# Fitting a nanobody to an acidic helix

An aspartate sits in a short helix on the target, flanked by two more acidic side chains, with a fourth in the loop beyond. The target is an ArsR/SmtB family metalloregulator from Pseudonocardiaceae, and the binder is a 126-residue nanobody, numbered sequentially rather than by an antibody scheme. All structures and binding outcomes here are computational estimates, and none has been measured.

Target: MRSDDAISAAGLFKALADPVRVQLVALVRQAPAGEACFCDLADEFDMPQSSLSHHLKILVTAGVLSRERRGTWSWYRIEPGPLETLESLLQPGGPFREHPEDMARRGRCD

Starting nanobody: DVQLVESGGGLVQAGGSLRLSCAASGFTISDYRMYWGRQAPGKGREWVSGISRLLGKTAYASSVKGRFTISRDNAKNTLYLQMNNLKPEDTALYYCVKDDDPAGSIKKLPEGEAYWGQGTQVTVSS

Predicted complex (target, then binder):
């Protein structure tokens, strides 16, 4: 894994290292048409809107979400690239994980 | 052709229970914030409870928290209010409310465009 790739991956993990931000990503993903308005997200959390906005800004800055202002309100969508990056790290045969076929062959005495 | 039809009201003694229903048509209730509001004689409209569209998170006025439960059945497109341990001060006309304004909150009645049912009367005798 290249240093630049490690820096980028670490940024994604840092952006997701908070229970609220994990929940926000899941909510946006599950929302109709894959997008959610700030006020809809605000209904789901018992916190000040400034705190929620801060969490969303972290996710947008890291590239996990995109933000589009539609009049008064911001709308958020999942960016597929960062999630694909995280998925590729965890896939069998990726940087973090052996492929099951390689693991089965290595672990067998046959 | 949004319609909200409340039912389940009636006369009940203090300490009793009622379940209100709101049959919705012309829209899918899980796509919108939904509310129960009430109006007691000689008073303005009061927020009772709200339910969020995304996860169905609920909120309640302090006067009813722990006694009332808002819920929805998306398959029946119906909103409910379970009212337990009723008190005379709960006597009011109860309304089902649909929020039509994305700028809203489940913690207050809509200030902008909204649809209100005709209401169902709840009367709690002492």
């Amino acid at each position: 894994m290249r240093s630049d790739d490690a820096i980028s991956a670490a940024g994604l993990f840092k952006a997701l290292a908070d229970p609220v931000r994990v929940q926000l990503v899941a909510l946006v993903r599950q929302a109709p048409a894959g997008e959610a308005c700030f006020c809809d997200l605000a209904d789901e959390f018992d916190m000040p809107q400034s705190s929620l906005s801060h969490h969303l800004k972290i996710l947008v800055t890291a590239g996990v979400l995109s933000r589009e202002r539609r009049g008064t309100w911001s709308w958020y969508r999942i960016e597929p690239g960062p999630l694909e990056t995280l998925e590729s790290l965890l896939q069998p045969g990726g940087p973090f994980r052996e492929h099951p076929e390689d693991m089965a062959r290595r672990g067998r005495c046959d | 052709d949004v319609q909200l039809v409340e039912s389940g009201g009636g006369l009940v003694q203090a300490g009793g229970s009622l379940r209100l229903s709101c049959a919705a048509s012309g829209f899918t209730i899980s796509d919108y914030r939904m509310y129960w509001g009430r109006q007691a004689p000689g008073k303005g409209r009061e927020w009772v409870s709200g339910i969020s569209r995304l996860l169905g998170k609920t909120a309640y006025a302090s006067s009813v928290k722990g006694r009332f439960t808002i819920s929805r059945d998306n398959a029946k497109n119906t909103l409910y209010l379970q009212m337990n341990n009723l008190k005379p001060e709960d006597t009011a006309l109860y309304y089902c409310v649909k929020d039509d304004d994305p700028a809203g909150s489940i913690k207050k009645l809509p200030e902008g465009e909204a649809y209100w049912g005709q209401g169902t009367q709840v009367t709690v005798s002492s």

That aspartate is the target's Asp43, and its acidic neighbors are Asp40, Glu44 and Asp46. All three of the nanobody's binding loops, CDR1, CDR2 and CDR3, reach this patch.

## CDR1 and CDR2 along the helix

The first candidate carries Arg53Gln in CDR2, and predicted binding is greatly weakened relative to the starting design. The binder's Arg53 forms a salt bridge with the target's Asp40, whereas the glutamine variant has no reliable bound arrangement. Glutamine can hydrogen-bond but is neutral, so the lost charge is a likely cause.

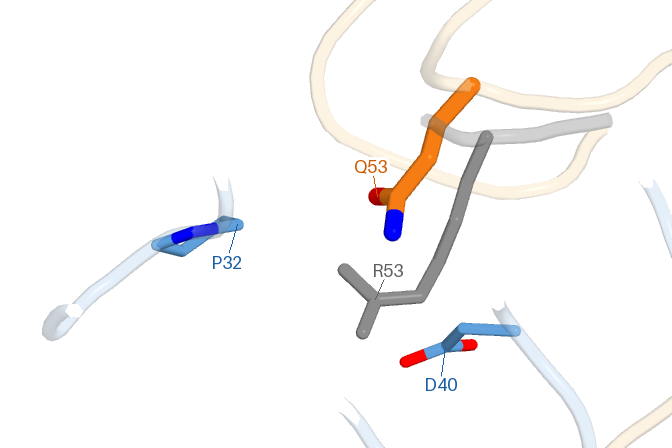
Arg53Gln beside the target's Pro32 and Asp40, with the old side chain in gray, the new one in orange and target residues in blue. Dashes in these pictures mark polar contacts in a single prediction; only those that persist from model to model count as bonds in the text.

Introducing Ile29Val in CDR1 is expected to leave binding about the same. Neither side chain touches the target consistently, so removing one carbon has little to disturb. The starting design remains the best design so far.

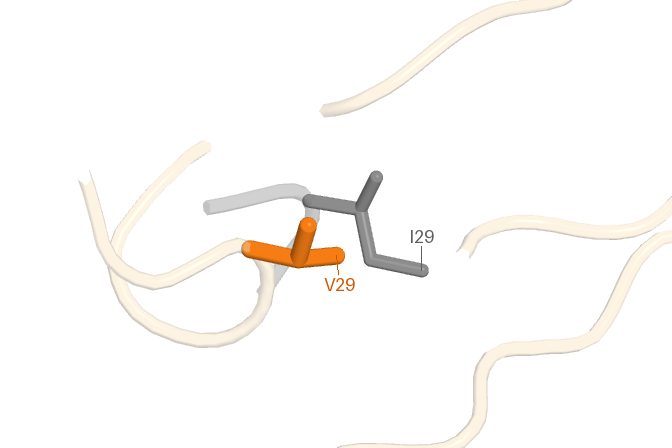
Ile29Val, with no target residue near enough to draw.

Against that baseline, Gly56Pro in CDR2 sharply lowers predicted affinity. The glycine only grazes the target's Glu44, so lost contact hardly explains why the variant finds no convincing fit. Proline restricts the backbone and may distort the loop that holds the neighboring contacts.

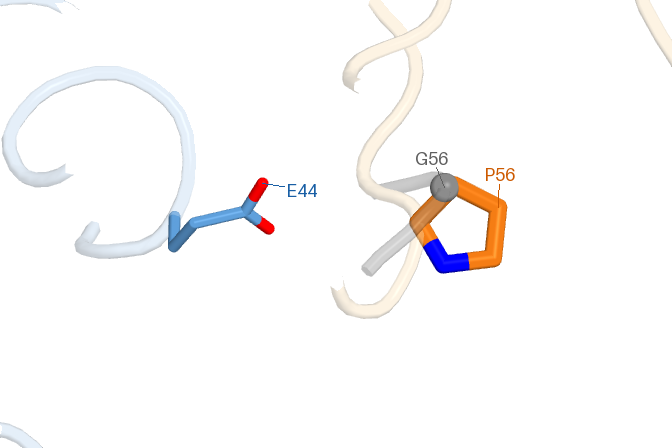
Gly56Pro near the target's Glu44.

Benchmarked against the same design, Ser52Val ranks far lower for predicted binding. This CDR2 serine rests against the target's Asp43 and hydrogen-bonds to Glu44, but with valine the complex cannot be modelled confidently. A branched, nonpolar side chain with no hydroxyl probably suits these two carboxylates poorly.

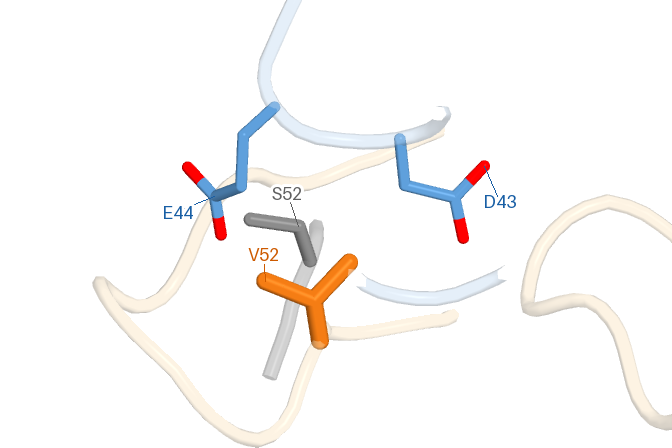
Ser52Val beside the target's Asp43 and Glu44.

With Arg33Phe in CDR1, the computed binding call is much weaker. The binder's Arg33 forms salt bridges with both Asp40 and Asp43 and hydrogen-bonds to the backbone of the target's Cys39. Phenylalanine can make none of these bonds, and no dependable complex emerges.

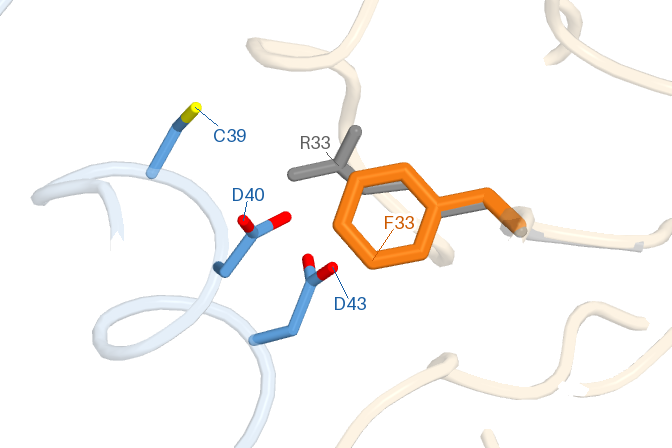
Arg33Phe laid onto the earlier design's pose, by the target's Cys39, Asp40 and Asp43.

## The acidic patch and the nearby tryptophan

Introducing Arg33Trp, Lys57Tyr and Ala103Phe together is predicted to lower binding steeply. The candidate gives up Arg33's bonds and the salt bridge from CDR2's Lys57 to the target's Asp46, and it enlarges the CDR3 alanine that lies against the target's Trp73. Its placement is uncertain. Losing two positive charges is a plausible cause, but the mutations cannot be judged separately.

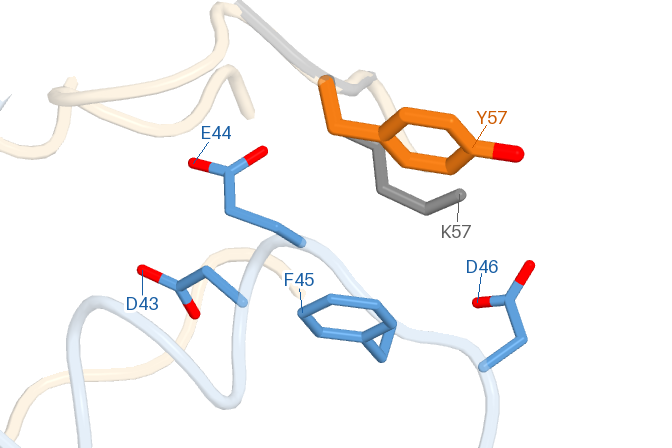
Lys57Tyr laid onto the earlier design's pose, by the target's Asp43, Glu44, Phe45 and Asp46.

With the starting design still the baseline, Ser52Gly, Ala103Asp and Gly104Lys jointly cause a large drop in modelled affinity. They remove the serine's hydrogen bond to Glu44, put an acid at the position facing Trp73, and add a long side chain where glycine brushes the target's Cys39. Any of these could explain the lack of a credible fit.

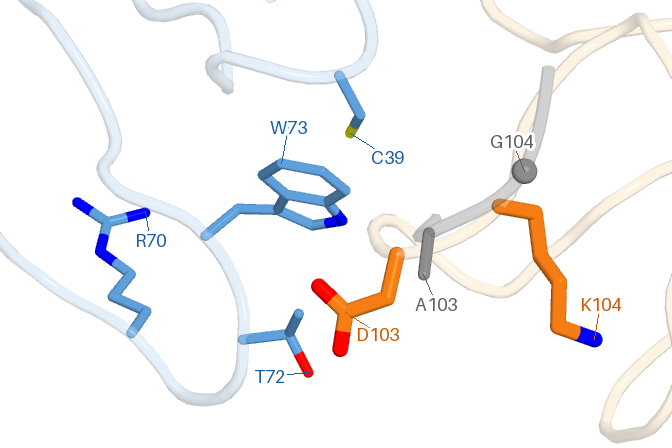
Ala103Asp and Gly104Lys near the target's Cys39, Arg70, Thr72 and Trp73.

Benchmarked against the best design so far, Arg33Ala ranks far lower in the predictions. The arginine's bonds to Cys39, Asp40 and Asp43 are gone, and no trustworthy arrangement replaces them. Since a small residue fares as poorly as phenylalanine, missing arginine chemistry is a better explanation than crowding.

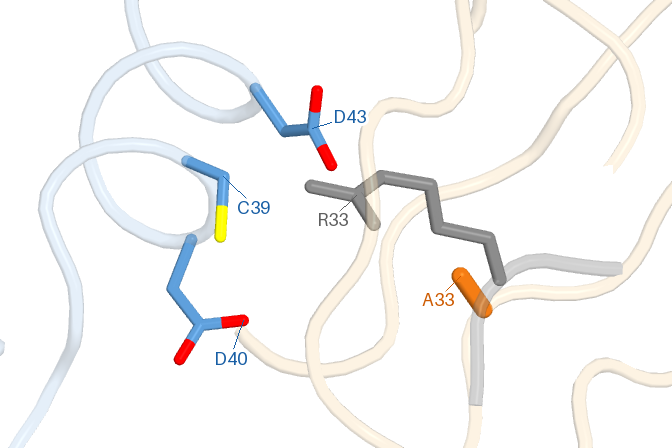
Arg33Ala by the target's Cys39, Asp40 and Asp43.

For Arg53Gly, predicted binding is much weakened. The salt bridge to Asp40 disappears, and again the nanobody cannot be placed with confidence. Together with the glutamine result, this suggests that position 53 needs its positive charge.

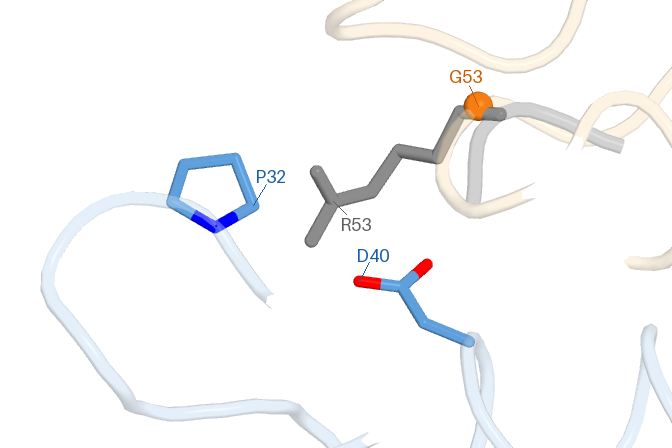
Arg53Gly by the target's Pro32 and Asp40.

## Both ends of the helix

Introducing Lys107Arg in CDR3 is expected to raise binding. Lysine only just reaches the target's Asp46, while arginine forms a salt bridge with it and hydrogen-bonds to the backbone of Ala42, Asp43 and Phe45. Arginine's broad guanidinium group can donate several hydrogen bonds at once, which likely suits the exposed carbonyls where the helix ends. Although the binder's Leu54 loses its packing and backbone hydrogen bond with Glu44, this becomes the best design so far.

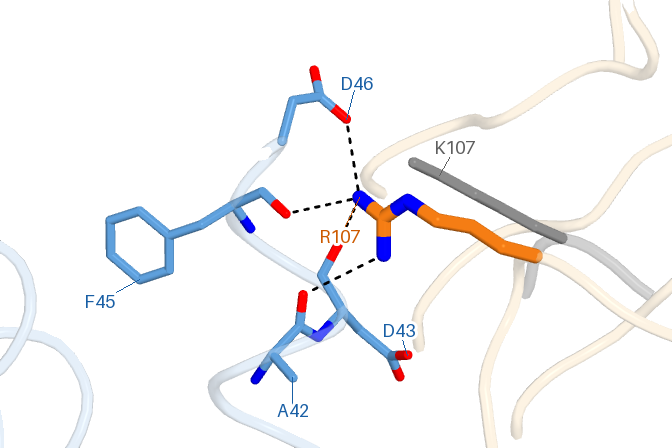
Lys107Arg among the target's Ala42, Asp43, Phe45 and Asp46.

On this new baseline, Arg33His greatly lowers computed affinity. Histidine is shorter than arginine and mostly neutral, so it probably cannot span Asp40 and Asp43 or keep the bond to Cys39. The variant has no reliable docked position, even with Arg107 present.

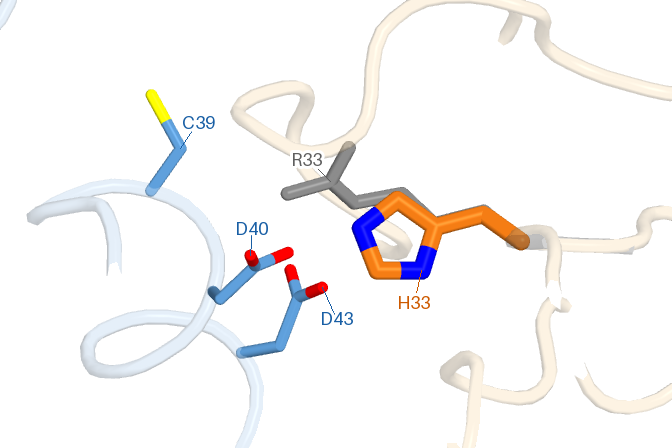
Arg33His laid onto the earlier design's pose, by the target's Cys39, Asp40 and Asp43.

## CDR2's leucines and the CDR3 loop

Compared with the Lys107Arg design, Leu54Asn ranks lower for predicted binding. This CDR2 leucine packs against the target's Asp40, whereas asparagine only skims Asp40 and Glu44. The binder's Leu55 also loses its backbone hydrogen bond to Glu44. Even beside acids, nonpolar bulk seems useful here.

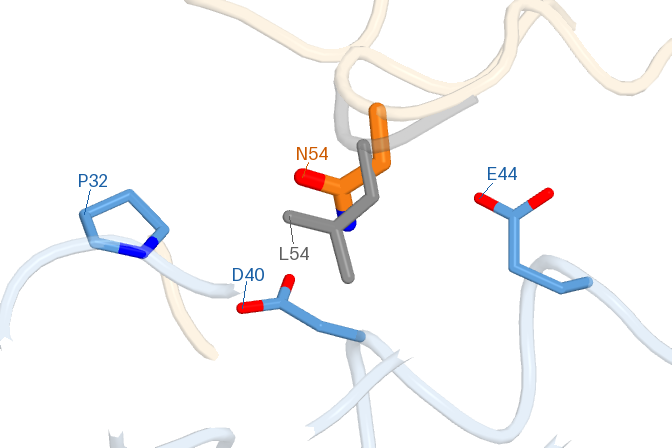
Leu54Asn near the target's Pro32, Asp40 and Glu44.

For Arg33Ser, Leu55Ile and Ile106Lys combined, the computed call is far weaker binding. Beforehand, Leu55 touches the target's Leu27 and Glu44, and CDR3's Ile106 packs against Asp43 and bonds to it through the backbone. Afterward, no convincing complex forms. Losing Arg33 could account for this alone, so little can be said about the other two mutations.

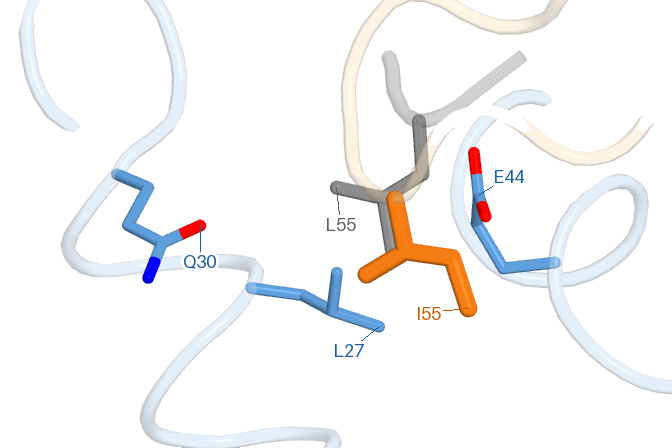
Leu55Ile near the target's Leu27, Gln30 and Glu44.

Introducing Gly104Ser in CDR3 is predicted to leave binding essentially intact. Glycine lightly touches the target's Cys39 and Asp43, and serine brushes only Cys39, so its hydroxyl appears to add little. The binder's Leu54 regains its packing against Glu44, but the mutation is not carried forward.

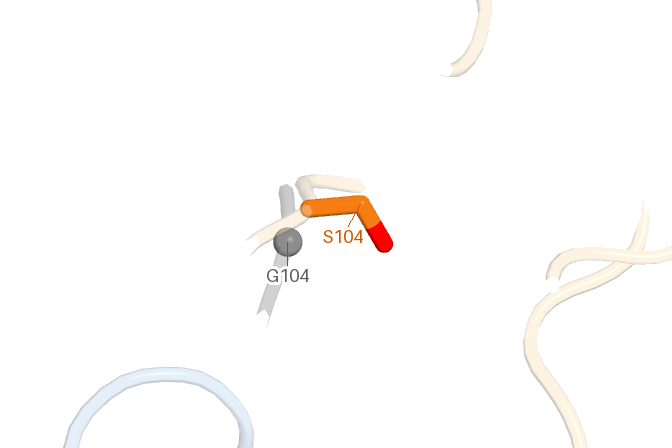
Gly104Ser, with no target residue close enough to show.

With the Lys107Arg design as the baseline, Leu55Thr raises modelled affinity. Leucine packs against the target's Leu27 and Glu44 and bonds to Glu44 through its backbone. Threonine gives up Leu27 but still packs against Glu44 and now hydrogen-bonds to it through the side chain, while the binder's Leu54 gains contact with the target's Ala31. A hydroxyl seems a good partner for this carboxylate, and Thr55 joins Arg107 in the best design so far.

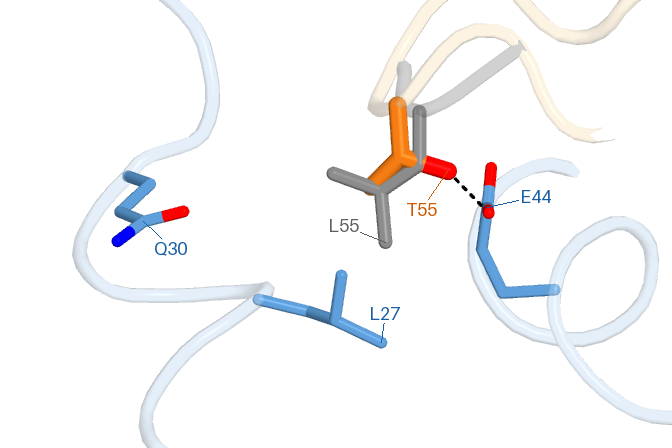
Leu55Thr near the target's Leu27, Gln30 and Glu44.

Benchmarked against that design, Leu54Arg ranks far lower for expected binding. Leucine lies against the target's Ala31, Asp40 and Glu44, but arginine packs only against Pro32 and makes no salt bridge. As with asparagine, the loss of snug nonpolar packing is the likely cost, and nearby acids do not guarantee that a positive charge finds a partner.

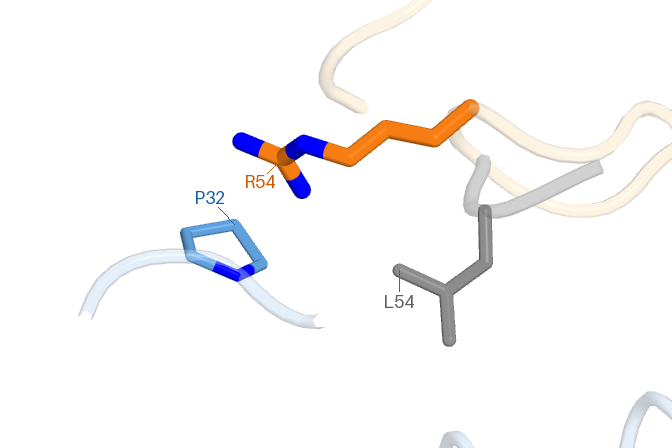
Leu54Arg by the target's Pro32, with the old binder laid onto the new pose.

With Leu54Met, Lys57His and Ala103Tyr together, predicted binding improves on the best design so far. Methionine keeps the packing against the target's Asp40 and Glu44 and trades Ala31 for Leu27. Histidine still rests on Glu44, with a hydrogen bond to Asp46 replacing lysine's salt bridge. Where alanine touches only Trp73, tyrosine's ring covers Cys37, Cys39, Trp73 and Trp75. That wider contact may help, but no candidate isolates it, and all three mutations are kept.

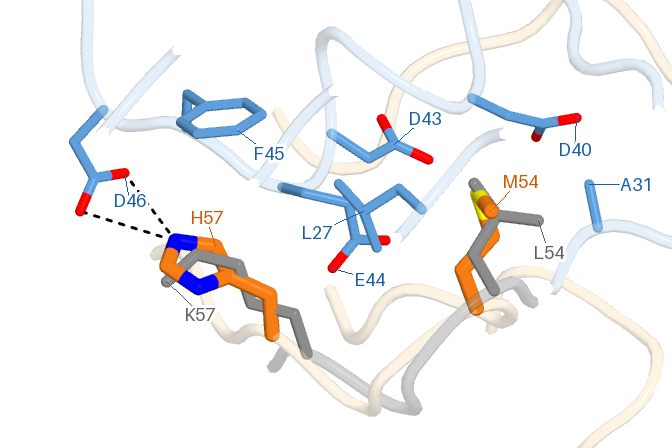
Leu54Met and Lys57His among the target's Leu27, Ala31, Asp40, Asp43, Glu44, Phe45 and Asp46.

## The whole interface

The best design overall carries Leu54Met, Leu55Thr, Lys57His, Ala103Tyr and Lys107Arg. It is predicted to bind far better than the starting nanobody, and its interface is modelled with confidence.

Final nanobody: DVQLVESGGGLVQAGGSLRLSCAASGFTISDYRMYWGRQAPGKGREWVSGISRMTGHTAYASSVKGRFTISRDNAKNTLYLQMNNLKPEDTALYYCVKDDDPYGSIRKLPEGEAYWGQGTQVTVSS

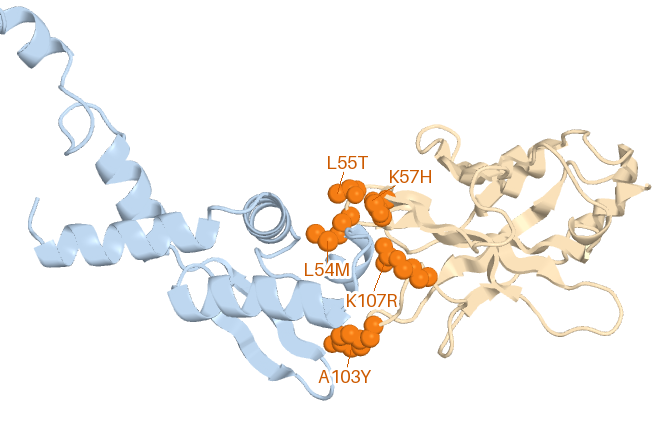
The final complex, with the target in pale blue, the binder in pale orange and side chains that differ from the start as orange spheres.

The predictions favor arginines in three specific places: Arg33 across the target's Asp40 and Asp43, Arg53 against Asp40, and Arg107 between Asp46 and the backbone at the end of the helix. They favor small hydroxyl side chains, Ser52 and Thr55, beside Glu44, with a nonpolar leucine or methionine at binder position 54. Ile106 packs against Asp43, though it is never varied alone. His57 at Asp46 and Tyr103 on the target's cysteines and tryptophans are supported only in combination with Met54.

The models tolerate small changes at binder positions 29 and 104. They argue against replacing Arg33 or Arg53, and against valine at 52, asparagine or arginine at 54, and proline at 56.